# Recognizing a helix and a strand edge: a nanobody against ribosomal protein L11 methyltransferase

This site on ribosomal protein L11 methyltransferase from Gammaproteobacteria poses two chemical problems at once. Its helices present leucines and isoleucines that invite nonpolar cover, while a neighbouring strand offers backbone groups that invite hydrogen bonds. Here a 126-residue nanobody addresses both. All structures and binding effects are model predictions, and experiments might show otherwise.

Target sequence, possibly one domain of the protein: MVANILAGPLRELAPIISTLPRQGGHLGLSGVLATQADSVAQAYQEQFTLDPVAEKEEWCRITGVKK

Starting nanobody: QVQLQESGGGLVQAGGSLRLSCAASGNTFNINPMGWYRQAPGKERELVASINKDGTTNYADSVKGRFTISRDNAKNTVYLQMNSLKPEDTAVYYCAALAILRDPGGGDIEVEYLYWGQGTQVTVSS

Here is the predicted structure of the unmutated complex.
Amino acid sequence: MVANILAGPLRELAPIISTLPRQGGHLGLSGVLATQADSVAQAYQEQFTLDPVAEKEEWCRITGVKK
Amino acid sequence: QVQLQESGGGLVQAGGSLRLSCAASGNTFNINPMGWYRQAPGKERELVASINKDGTTNYADSVKGRFTISRDNAKNTVYLQMNSLKPEDTAVYYCAALAILRDPGGGDIEVEYLYWGQGTQVTVSS
């Protein structure tokens, strides 16, 4: 699975994905290239308090808590 | 392990209507948001509409008021009713489905996979 393919959909689907967790619930997004992390995270930061992006090699994981 | 099959595309005159269907089969219990993308020749793929199992929807501005997404959860099928079609709606329309994991309390989610259909052509003639 190519992370670039997921970054676009994760940004575009953010309005609908963001409705799924309850307040205080956790979000996990994996398989995002580190170079794409800021743009994907930006799509979720209004609805979530995001943790610092966790990188492993060229990949990152974006996590946070629903406001 | 999830397959998506689109149907309902075709040729229609401007102002006309089409109804697209996308049936999901396989291990579909973790599929929640489903939606429609489209890609016109020479353009990037764009999200048109999306829907959750609870019926929450989202639309691109270019289709609001003309397109309606709906789903039949018992059939694992989503529909896109396209009214007042315009030549700029001409594109290949792709069904997409997102697999997520959700704890029993419903608070936590983990995005797992994104599935795509093969696409169905919609052509709107002037």

Numbering runs sequentially along each chain, without an antibody scheme, and residues belong to the binder unless marked as the target's. Initially, CDR2 and the framework meet the helical surface around target E12, L13 and I16, while CDR3 pairs with the backbone of target H26 and G28. Each mutant is made from, and compared with, the reference: the best design so far.

## 1. G105E and L114Y

Modeling suggests that, with G105E and L114Y, the binder loses affinity. In the reference CDR3, the G105 backbone hydrogen-bonds to target R22, and L114 rests against target L6 and P9. The mutant cannot be placed reliably. Lost glycine flexibility or added aromatic bulk could be responsible, and neither swap is kept.

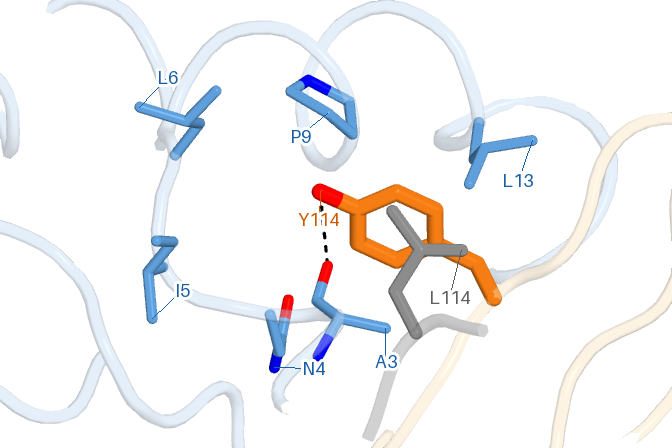
L114Y near target L6 and P9, with the old side chain gray, the new one orange and target residues blue. In every panel, a dashed line is a polar contact in that particular model; the description keeps to bonds found in a majority of the models.

## 2. N52M and V111Y

With N52M and V111Y, predicted binding weakens sharply. N52 in CDR2 hydrogen-bonds to target T19 and the backbone of target I16, while V111 in CDR3 nestles against target L10 and L29. No dependable pose emerges. Methionine cannot replace those bonds and tyrosine may be too large, but their effects are inseparable here.

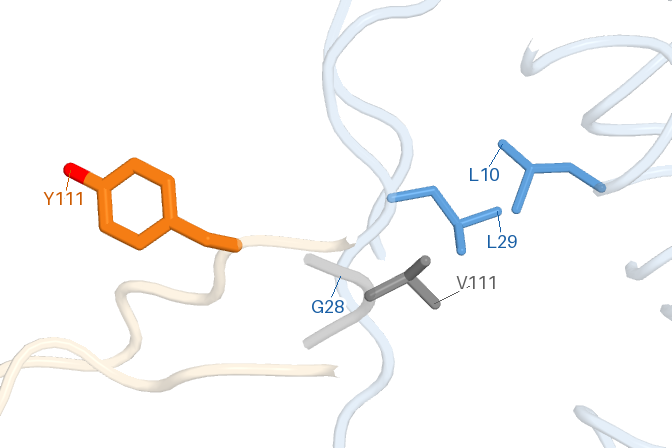
V111Y laid onto the reference pose, beside target L10, G28 and L29.

## 3. V111P

The thing to know about V111P is that it is predicted to strengthen the interaction. Proline keeps valine's contacts with target L10 and L29. Backbone bonding to target G28 disappears, as expected without an amide hydrogen, and E110 loses its bond to target S30. The ring may more than repay these losses by holding CDR3 in a suitable shape. This mutant becomes the reference.

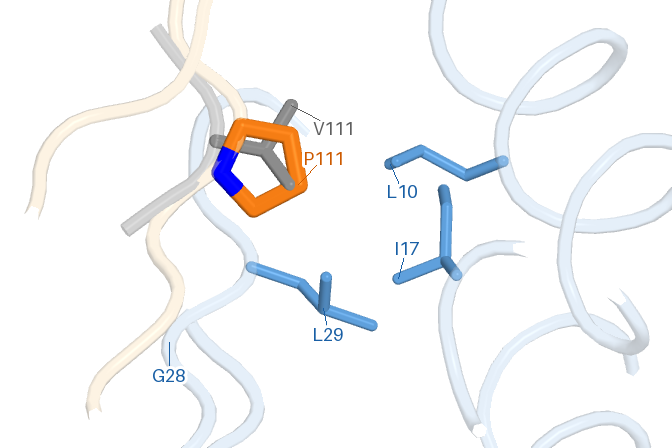
V111P among target L10, I17, G28 and L29.

## 4. T56I and I109V

Following T56I and I109V, the modelled complex shows improved binding. In CDR2, I56 covers target I16 and T19 as threonine does, but with a more nonpolar surface. In CDR3, V109 gives up target L27 while retaining target L20 and P21 and the backbone pairing. R102 also settles against target L20. Either swap could supply the gain, and both enter the reference.

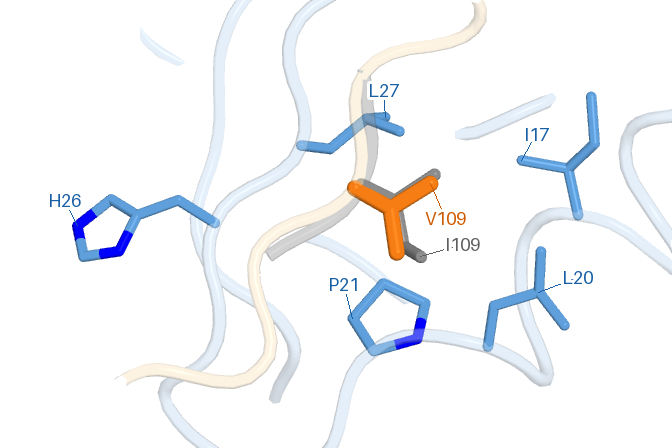
I109V beside target L20, P21, H26 and L27.

## 5. N58L and E110D

For N58L and E110D, the prediction is reduced binding. L58 in CDR2 adds target I16 to the existing contact with target P15, and D110 in CDR3 preserves the salt bridge to target R61 while meeting target G28. R102 lets go of target L20, but the contacts offer no clear explanation. The reference stands.

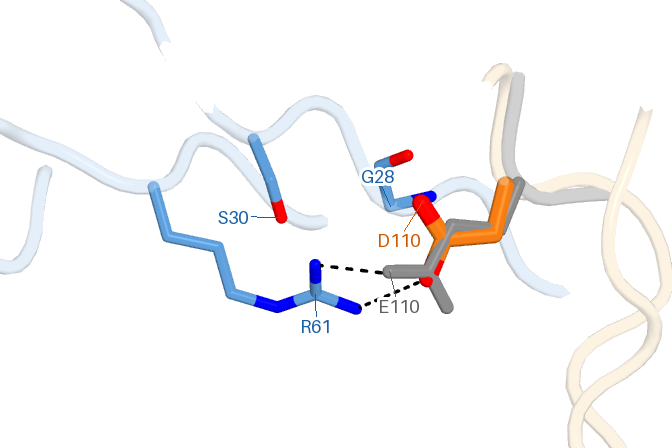
E110D with target G28, S30 and R61.

## 6. T57M and L114A

The computed effect of T57M and L114A on binding is strongly negative. T57 in CDR2 only grazes target I16, whereas L114 lies against target P9. The mutant's placement is uncertain. Trimming leucine plausibly removes useful nonpolar cover, although the methionine may contribute too.

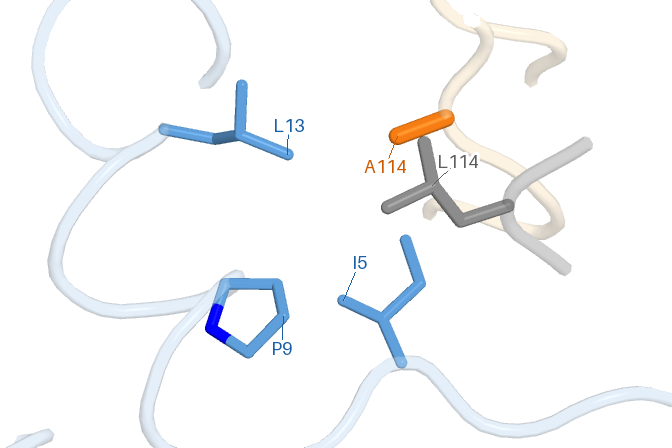
L114A near target I5, P9 and L13.

## 7. E112L

Modeling suggests that E112L costs the binder much of its affinity. This CDR3 glutamate hardly reaches target I5, yet the mutant has no trustworthy pose. Direct contacts do not explain the loss; the charge may help keep the loop suitably oriented toward solvent.

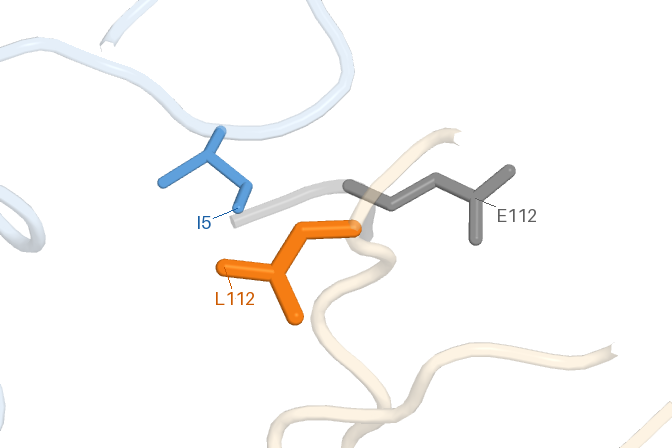
E112L laid onto the reference pose, near target I5.

## 8. N52T

With N52T, predicted binding holds steady. Threonine keeps the packing against target I16 and L20 but drops the hydrogen bond to target T19. Elsewhere, G107 gains a backbone bond to target H26, and N58 leaves target P15. The lost bond appears dispensable or compensated. The reference retains N52.

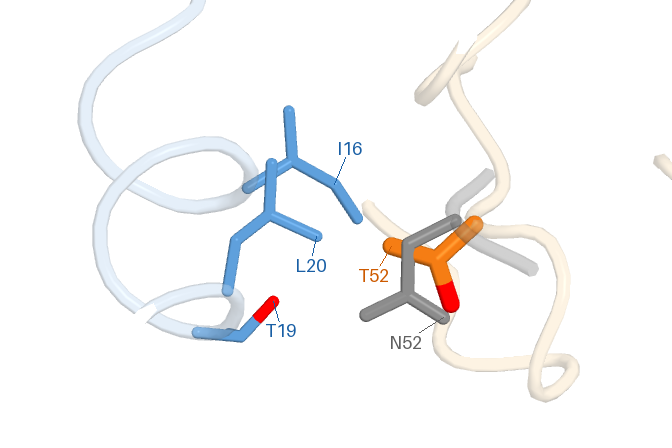
N52T beside target I16, T19 and L20.

## 9. E110D and P111V

Together, E110D and P111V are expected to weaken the interaction greatly. The salt bridge to target R61 survives, and valine restores backbone bonding to target G28. Recovering that bond is evidently insufficient, consistent with proline's earlier advantage, though the shorter acid may add to the cost.

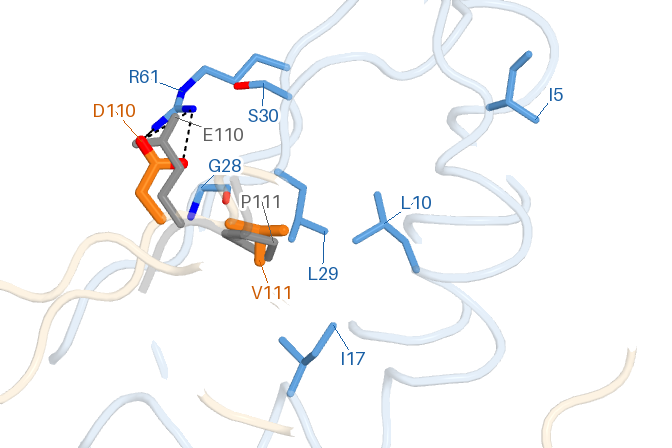
P111V and E110D with target L10, G28, L29 and R61.

## 10. N32H

Following N32H, the modelled complex shows severely impaired binding. Both side chains at this CDR1 position touch target L20. Around that leucine, P33 and I100 gain contact while R102 loses its packing. The larger ring may disturb how the loops fit together, but the size of the penalty is unexplained.

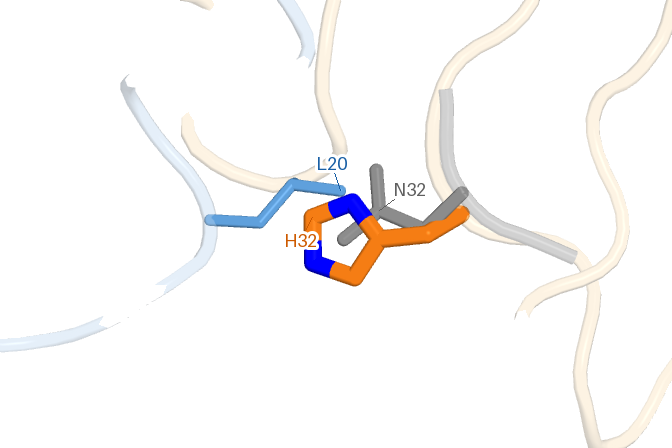
N32H beside target L20.

## 11. E110D and E112L

For E110D with E112L, the prediction is greatly reduced binding. In the reference, E110 pairs with target R61 and E112 skims target I5; the mutant yields no reliable arrangement. E112L alone already causes a large drop, so this says little about aspartate.

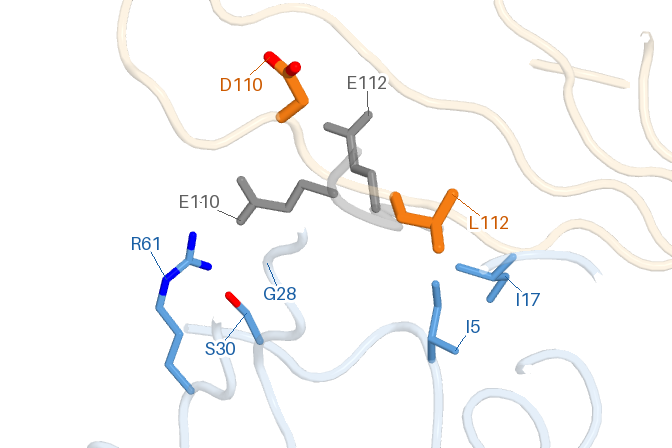
E112L and E110D laid onto the reference pose, near target I5, S30 and R61.

## 12. I51Y

The predicted effect of I51Y on binding is negative. Either residue at this CDR2 position makes only glancing contact with target I16, and R102 loses its packing against target L20. The cost is probably indirect, perhaps because the aromatic ring fits poorly within the nanobody itself.

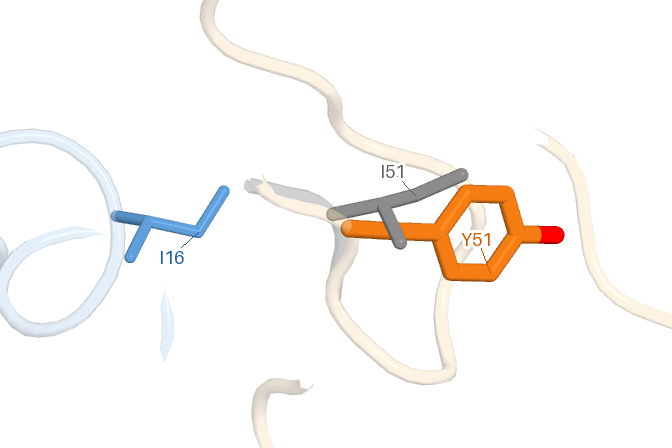
I51Y near target I16.

## 13. R102Y

Modeling suggests that, with R102Y, the binder retains its affinity. The CDR3 arginine lies against target L20 and hydrogen-bonds to its backbone, whereas tyrosine finds no lasting partner. L114 meanwhile picks up target I5. Arginine's contacts seem to contribute little, though it stays in the reference.

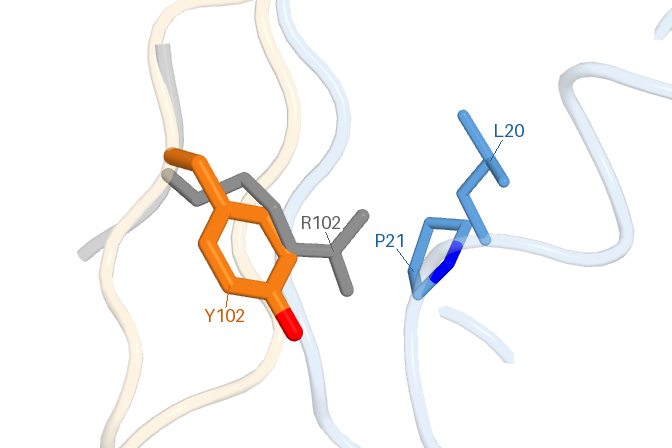
R102Y near target L20 and P21.

## 14. G105R and P111V

With G105R and P111V, computed binding weakens markedly. G105 has no stable contact in the reference, and arginine merely brushes target R22. Valine again bonds to the backbone of target G28, and V109 reaches target L27. Added contacts fail to help, which fits a conformational role for proline without excluding a penalty from arginine.

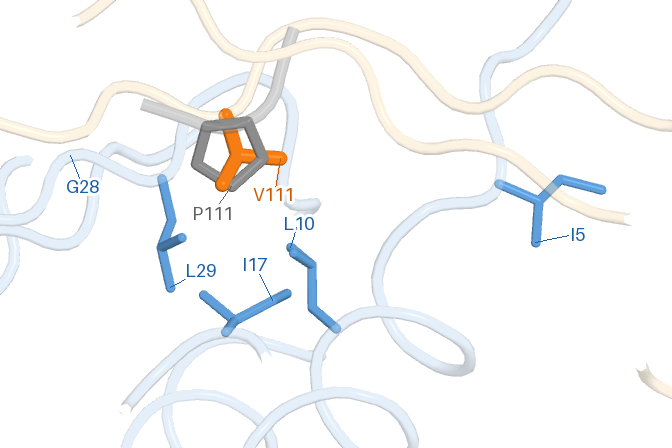
P111V among target L10, G28 and L29.

## 15. R102E

The thing to know about R102E is that it leaves the predicted affinity about the same. Glutamate abandons target L20, while I100, P111 and L114 gain contacts with target L20, I17 and L13, respectively. Tolerance of charge reversal suggests that this position needs no positive charge. The reference is unchanged.

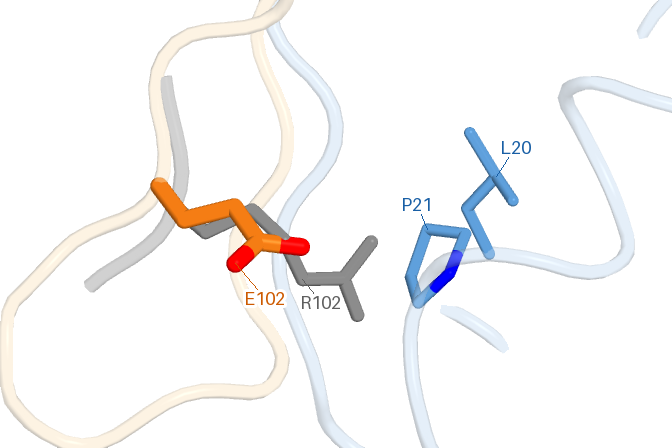
R102E near target L20 and P21.

## 16. G106V

Following G106V, the modelled complex shows essentially unchanged binding. This CDR3 glycine lightly touches target G25 and H26, and valine is similarly peripheral beside target R22 and G25. There appears to be room for a side chain but little for it to grip, and the swap is not adopted.

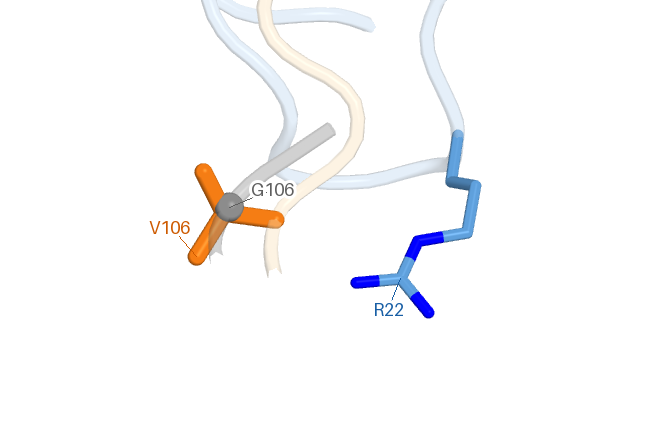
G106V near target R22.

## 17. N58Q

For N58Q, the prediction is no appreciable change in binding. The longer amide keeps target P15 and adds a hydrogen bond to the backbone of target E12. P111 gains target I17, while R102 releases target L20. The new bond may simply replace one with water. N58 remains in the reference.

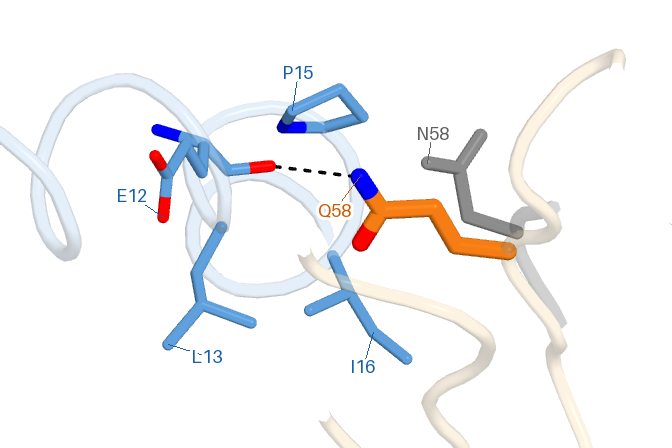
N58Q beside target E12, P15 and I16.

## 18. P33G and Y113K

The expected effect of P33G and Y113K on binding is strongly negative. P33 in CDR1 sits against target I16, and Y113 in CDR3 against target N4. The mutant has no well-defined pose. Both swaps exchange a ring for something more flexible, and either could be costly.

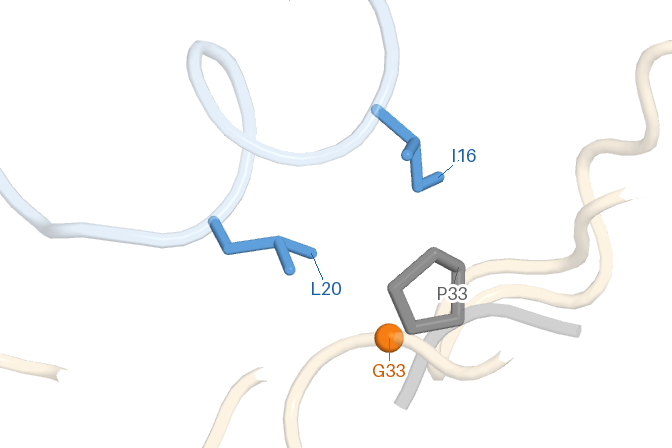
P33G near target I16 and L20.

## 19. N32T

Modeling suggests that, with N32T, the binder loses a great deal of affinity. Threonine scarcely reaches target L20, which asparagine contacts directly. As with histidine, P33 gains packing against that leucine and R102 loses it. Since both a larger and a branched replacement fare badly, asparagine's particular shape and hydrogen bonding may help organize CDR1.

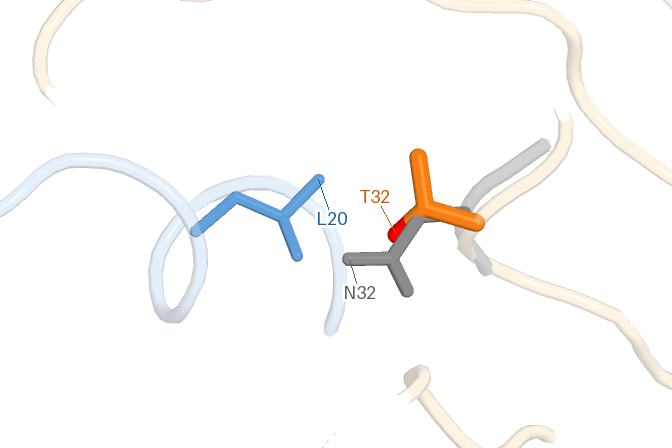
N32T beside target L20.

## What this target asks of a binder

The best design is mutant 4, carrying T56I, I109V and V111P. Its predicted binding is far better than that of the starting nanobody, with moderate confidence in the interface.

Final sequence: QVQLQESGGGLVQAGGSLRLSCAASGNTFNINPMGWYRQAPGKERELVASINKDGITNYADSVKGRFTISRDNAKNTVYLQMNSLKPEDTAVYYCAALAILRDPGGGDVEPEYLYWGQGTQVTVSS

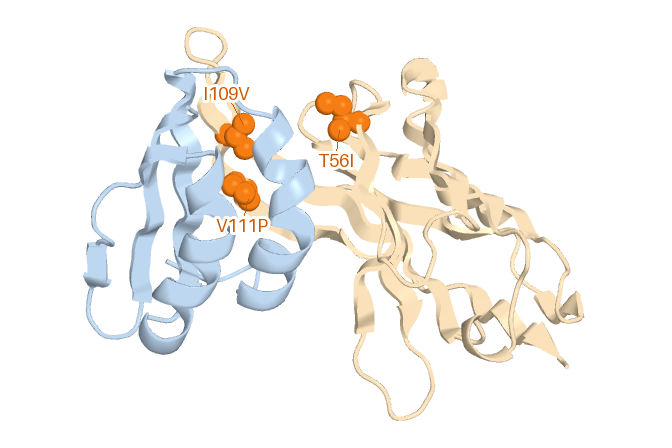
The final complex, with the target pale blue, the binder pale orange and side chains that differ from the start as orange spheres.

Along the strand, the predictions favor compact nonpolar side chains in CDR3. Proline at 111, against target L10 and L29, is the only individually demonstrated improvement, despite costing backbone bonding. V109 covers target L20 and P21 while pairing with target H26 and G28. Beside it, D108 hydrogen-bonds to target H26 and E110 forms a salt bridge with target R61. Glutamate is the safer choice at 110, although aspartate appears only alongside other swaps.

Over the helices, the favored design surrounds target I16 with P33, S50, N52 and I56, whose benefit cannot be separated from that of V109. A small polar residue, asparagine or threonine, suits position 52. L47, L98 and L114 supply nonpolar cover and Y37 hydrogen-bonds to target E12, though none is tested alone.

The predictions argue against replacing N32, putting tyrosine at 51 or exchanging E112 for leucine, even though the last two positions hardly meet the target. Position 102, by contrast, tolerates losing its contacts. At this site, preserving the likely shape of the loops appears to matter more than adding contacts.